The target is a bacterial putative addiction module antidote protein.

Target sequence: MVKVADLPTFDLAEILDSEAAIGEYLNLVLEEDDSAELAHALGVIARARGMTQISQEAGISREALYKALRSNASPRFDTISKVLHALGLKLTIVRA

Starting minibinder: SEEEERERKKKEMVALLAKLTKELNDVLDEIKKKKSMKEKKKVFKENAEKLKKLAKELGELFEVMDELGISGYRDLRQGVKILKHRFGQ

The predicted pose of the binder on its target:
């Protein structure tokens, strides 16, 4: 009965309007410990900030960035680290 | 029957999801139209109570949908969590 065409779309990038919102989103995703979800999240954030800018700051070609951040991708950690650095973010290790 | 009533409730929940999502998108579209961060922050603050109410209602709706076995809507679910955190919920 319910069809996909009858549902409004929602673009998560629309609410990622600050560094705090981006950090909150990434923290929620990282709690799930799922690399496919992390790749998707970074893709949403890169779209919100601009793929060209992130590509330039991360030192990764736009094609490579797009492929690495597709849903269900398993990007290398050095790619993740470069993208996080381009976003002005650092990972901190805390003891439980 | 119980199965027919359960399916009717599922349809009601998805219809409500569509309605609330449209209301959320309408507010976000008003913010998107502004060109400066100062103006975007002003519109966000002017609509803060509406956004807070929508985030609460959507969060409650997703809880019911989970009980009914309705999965999906990954980005909307995450967006609602982010909005609730911004309002200290």

Every structure and binding outcome described here is computed, not measured.

Problem: On binder helix 3, D75 touches target L12 and hydrogen-bonds to target H40, while H85 hydrogen-bonds to target E24. What do D75K and H85Q do together?

Solution: The variant is predicted to bind more weakly than the starting design, which remains the running best. No reliable bound arrangement emerges. A long, positive lysine may suit the aspartate's site poorly, but either substitution could be responsible.

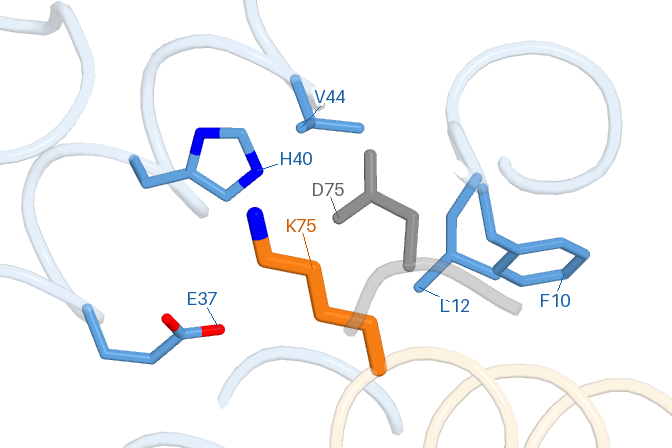
D75K near target L12 and H40, with the old side chain gray, the new one orange and target residues blue. Dashes in these pictures mark polar contacts in a single prediction; a bond that most other predictions lack is treated as absent in the text.

Problem: Binder L24 and K32, on helix 1, meet target F10 and E14 respectively, and R74, on helix 3, pairs with target E37. How do L24E, K32L and R74V fare?

Solution: The calculation strongly disfavors them and cannot place the binder with confidence. Removing two salt bridges while putting a charge beside an aromatic ring plausibly contributes.

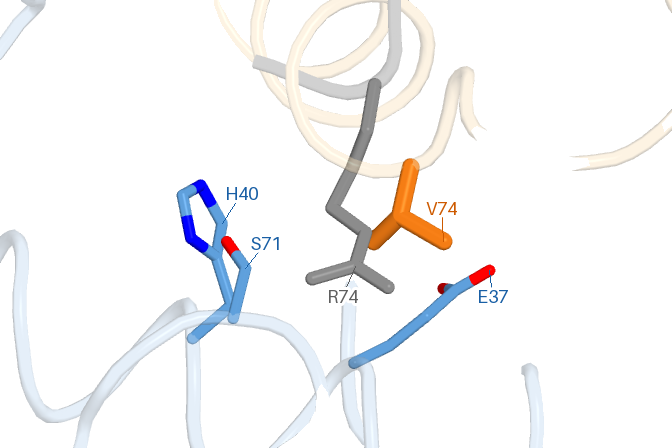
R74V beside target E37, H40 and S71.

Problem: I82, on binder helix 3, rests against target I15 and Y25. What happens with I82A alone?

Solution: Predicted binding is far weaker, with no dependable pose. Alanine is probably too small to fill the space between these hydrophobic side chains.

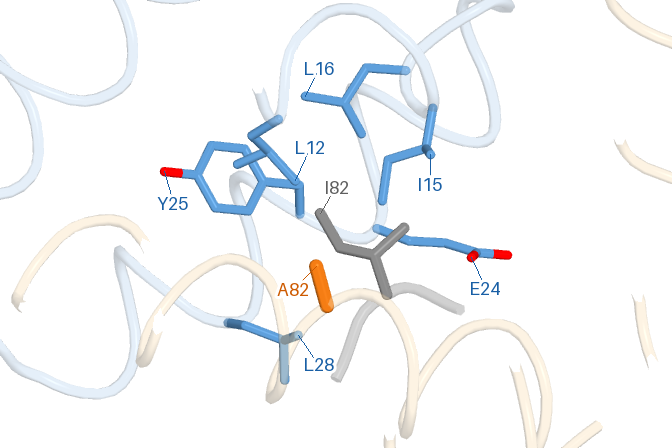
I82A among target L12, I15 and Y25.

Problem: T21, on binder helix 1, touches target P8. What is the effect of T21W?

Solution: This variant is disfavored, and its placement is uncertain. Tryptophan may be too bulky to lie so close to the target's loop.

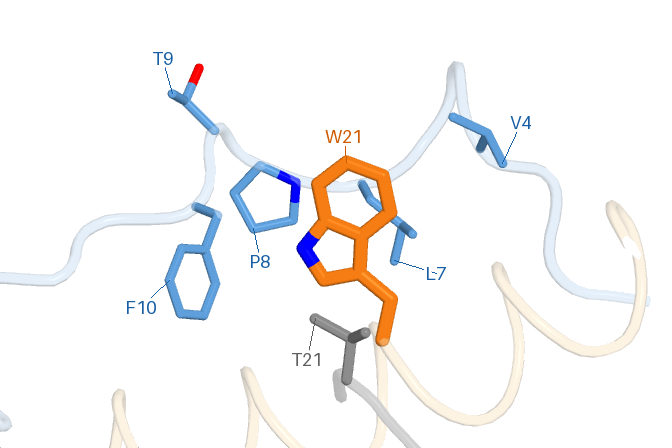
T21W near target L7, P8 and T9.

Problem: Binder A18, on helix 1, also touches target P8, while A48, on helix 2, has no consistent partner. What about A18K with A48V?

Solution: The pair is predicted to bind more weakly. Without a trustworthy pose, contacts cannot explain why.

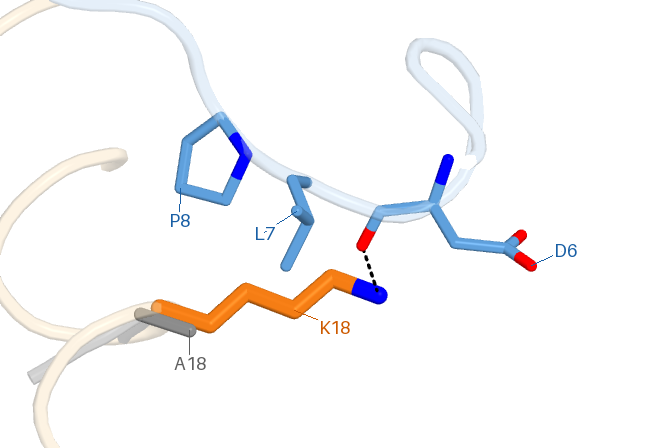
A18K beside target D6, L7 and P8.

Problem: On binder helix 3, R74 pairs with target E37, G79 grazes target F10, L12 and I15, and I82 meets target I15 and Y25. What follows from R74Q, G79Y and I82W?

Solution: Modelled binding is much weaker, and no clear complex forms. Two large rings may overcrowd the hydrophobic patch, and glutamine cannot keep the salt bridge.

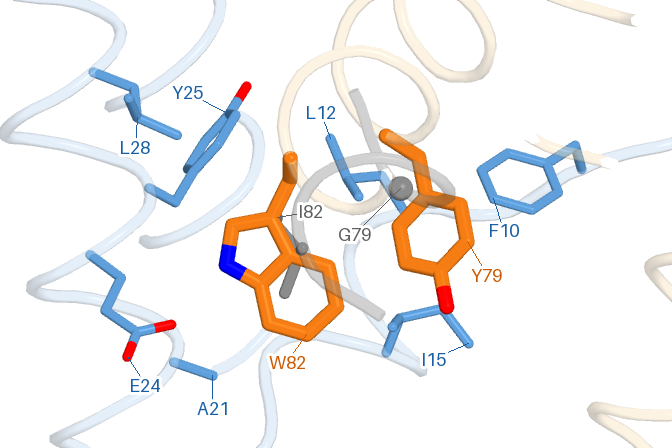
I82W and G79Y near target F10, I15 and Y25.

Problem: Binder N25, on helix 1, hydrogen-bonds to target T9's backbone. On helix 3, D75 bonds to target H40 and R86 pairs with target D17. How do N25T, D75T and R86L compare?

Solution: They are heavily disfavored, leaving the pose unresolved. Three polar contacts are altered at once, so no single substitution can be blamed.

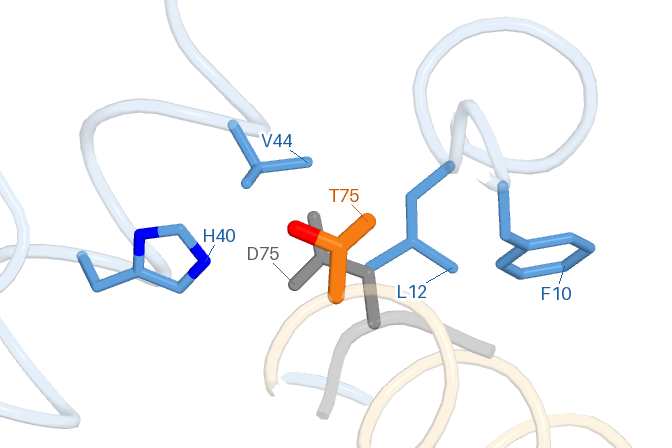
D75T near target F10, L12 and H40.

Problem: Binder A18 and T21 touch target P8, and Q78, on helix 3, lies against target Y25 and hydrogen-bonds to target E32. What do A18M, T21K and Q78T bring?

Solution: The variant is predicted to bind more weakly, without a reliable pose. Longer side chains may crowd the loop, or threonine may fall short of glutamine's partners.

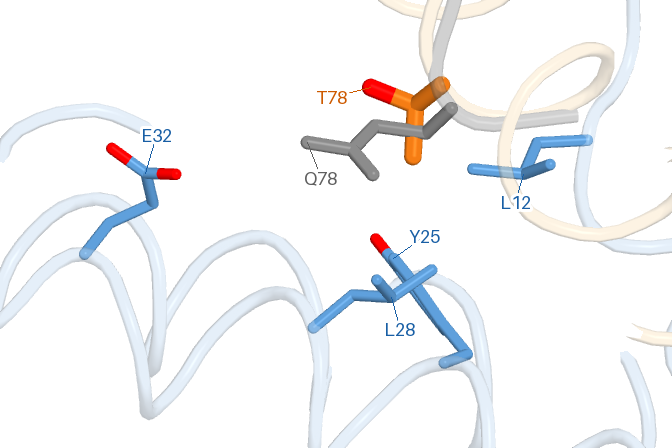
Q78T beside target Y25, L28 and E32.

Problem: Along binder helix 3, L76 touches target F10, I82 target I15 and Y25, and H85 target E24. How does the design respond to L76D, I82S and H85K?

Solution: Predicted binding weakens sharply, and the binder's position is uncertain. Making two hydrophobic contact residues polar is a likely cause.

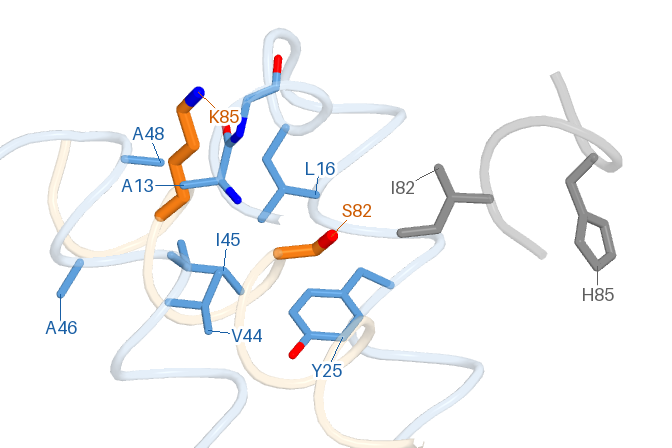
I82S and H85K, laid onto the earlier design's pose, with target E14, L16 and Y25.

Problem: Binder K32 forms a salt bridge with target E14. What does K32F change?

Solution: Predicted binding is about the same, so the starting design stays. The ring lies against target E14, I15 and D17, and binder R86 gains polar contacts. These may offset the lost bridge and a close approach of binder D29 to the similarly charged target E14.

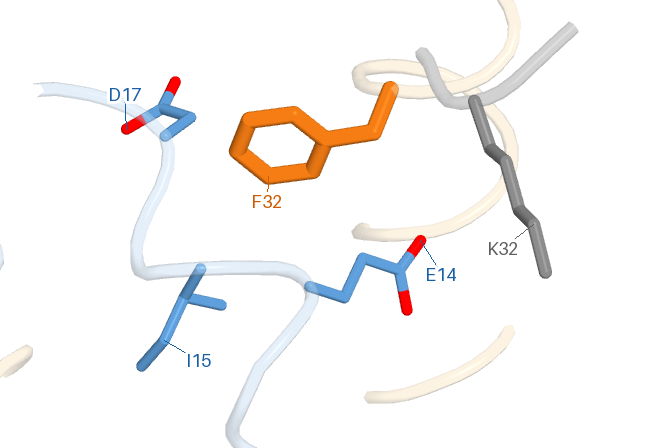
K32F with target E14, I15 and D17.

Problem: Binder D75 contacts target L12 and H40. How does D75M fare alone?

Solution: It is strongly disfavored and yields no convincing pose. Methionine gives up aspartate's hydrogen bond and may be too long for the site.

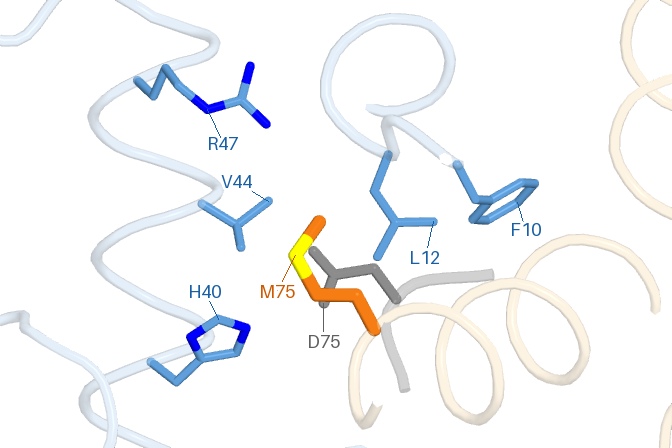
D75M among target L12, H40 and V44.

Problem: At that same site beside target L12 and H40, what does D75T do alone?

Solution: The variant is predicted to bind more tightly and becomes the running best. Binder T75 loses the bond to target H40 but nestles against target F10 and L12, and binder L28 also reaches that phenylalanine. A compact, uncharged side chain seems to suit this hydrophobic spot. The earlier loss with D75T therefore probably involves N25T, R86L or both.

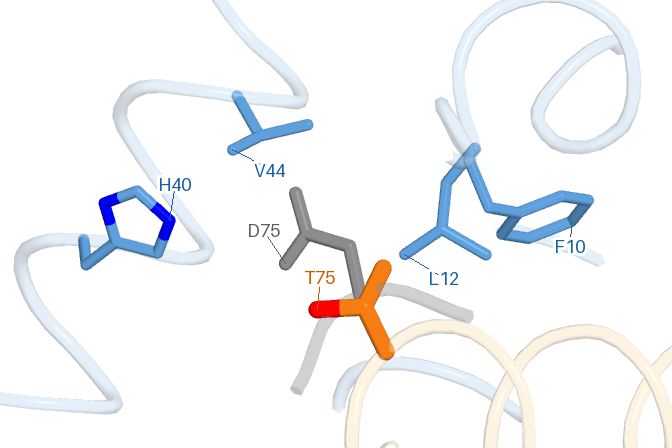
D75T with target F10, L12 and H40.

Problem: On binder helix 3, G69 has no regular partner, T75 touches target F10 and L12, and H85 touches target E24. What comes of G69A, T75D and H85Y?

Solution: Much weaker binding is predicted. Binder D75 regains the bond to target H40 but loses target F10, while the tyrosine meets target E24 and L28. Undoing the threonine probably accounts for part of the drop.

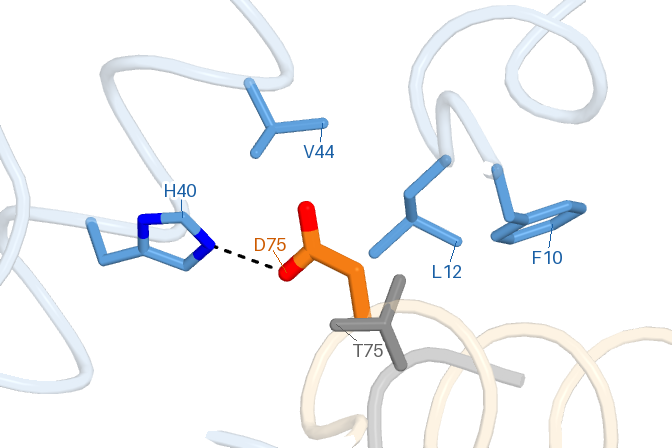
T75D beside target F10, L12 and H40.

Problem: G72, on binder helix 3, makes no lasting target contact. Does G72R matter?

Solution: The calculation finds little difference, and the substitution is not kept. The arginine only brushes target V4, and binder R74 no longer packs against target E37.

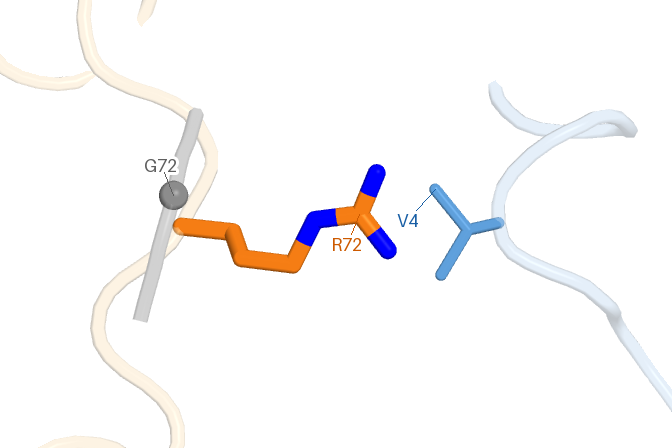
G72R near target V4.

Problem: Binder A18 now just grazes target L7 and P8, while G69 and R77, on helix 3, lack steady partners. What happens with A18K, G69A and R77K?

Solution: This variant is predicted to bind far more tightly, and all three substitutions join the running best. The pose shifts: binder K18 lies against target L7, A69 skims target V4, and K77 forms a salt bridge with target E37. Helix 1 gains contacts with target V4, T9 and F10 while losing some with target E14. The new seating may explain the gain, but no substitution is isolated, and both A18K and G69A also occur in disfavored variants.

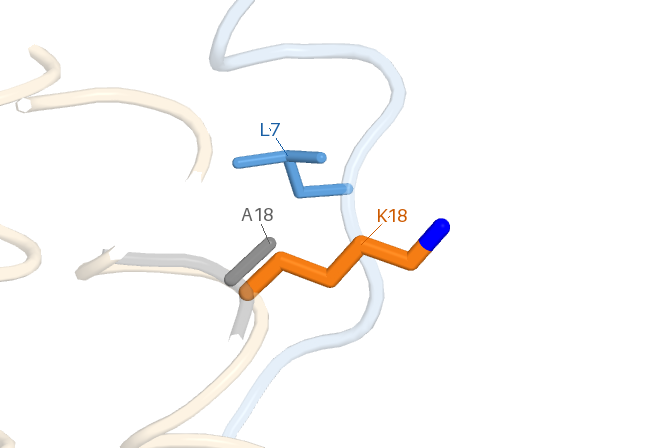
A18K beside target L7, with the old binder laid onto the new pose.

Problem: Binder K18 touches target L7, and R74 now pairs with target E37 and hydrogen-bonds to target S71 and N72. How do K18V and R74Y perform?

Solution: The calculation disfavors them by a wide margin. Valine makes no steady contact, and tyrosine rests on target E37 and H40 without arginine's polar bonds. Lost reach and lost charge could both matter.

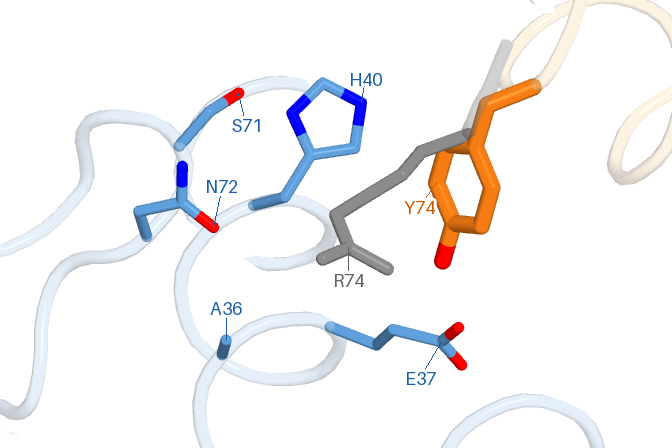
R74Y among target E37, H40, S71 and N72.

Problem: Binder L24 leans on target F10, while G72 has no settled partner. What do L24A and G72R do together?

Solution: Tighter binding is predicted, making this the running best. Alanine still touches target F10, and binder R72 lies along target V4 and T9, hydrogen-bonding to the valine's backbone. The shifted pose may make the previously neutral G72R useful, though L24A could also contribute.

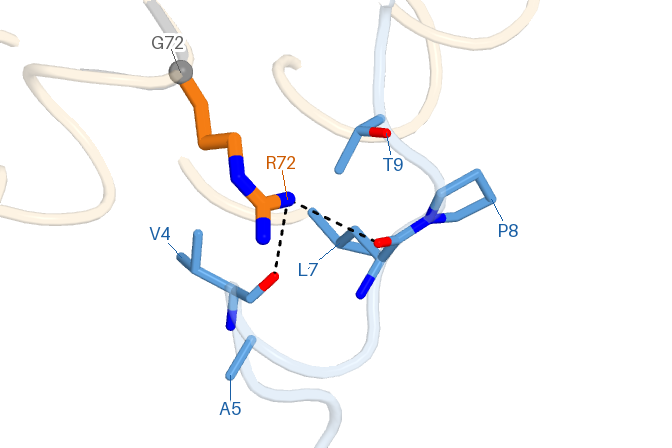
G72R with target V4, A5 and T9.

Problem: Binder K18 touches target L7, H85 hydrogen-bonds to target E24, and R86 engages both that glutamate and target I15's backbone. What results from K18E, H85F and R86K?

Solution: The variant is predicted to bind more weakly and is set aside. Binder E18 still touches target L7, F85 meets target A20, A21 and E24, and K86 bridges to target D17. Losing both polar bonds to target E24, plus binder E67's bridge to target R70, may outweigh the added packing.

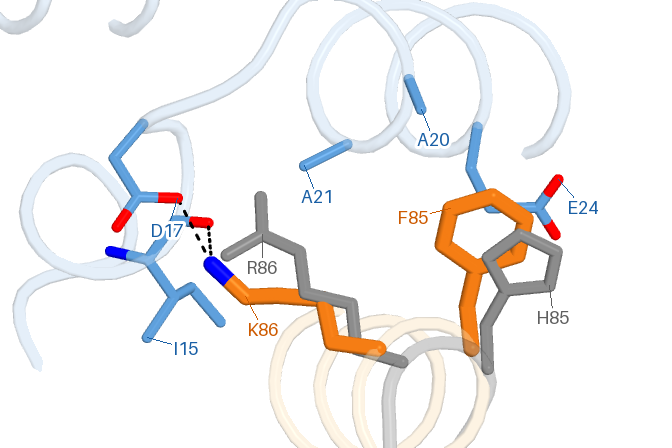
H85F and R86K near target D17, A21 and E24, with the old binder laid onto the new pose.

The best design overall carries A18K, L24A, G69A, G72R, D75T and R77K, and is predicted to bind far more tightly than the start.

Final sequence: SEEEERERKKKEMVALLKKLTKEANDVLDEIKKKKSMKEKKKVFKENAEKLKKLAKELGELFEVMDELAISRYRTLKQGVKILKHRFGQ

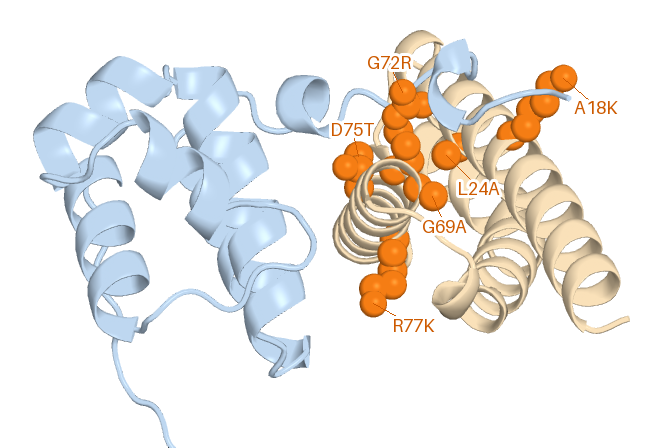
The final complex, with the target pale blue, the binder pale orange and side chains that differ from the start as orange spheres.

The predictions favor a binder that covers target F10, L12, I15 and Y25 with closely fitting side chains: hydrophobic L28, L76 and I82, and compact, uncharged T75. Single substitutions give the clearest support to isoleucine at 82 and threonine at 75. Binder K18, T21, N25 and R72 follow the target's N-terminal stretch, supplying packing and hydrogen bonds to its backbone.

Around this core, the calculation favors positive or hydrogen-bonding groups facing the target's acids: binder R74, K77 and Q78 toward target E37, and binder H85 and R86 toward target E24. That evidence comes from combined substitutions and is less certain. The predictions argue against alanine at binder position 82, long side chains at 75 and tryptophan at 21, and, more tentatively, against crowding the core with large rings or putting charges against target F10.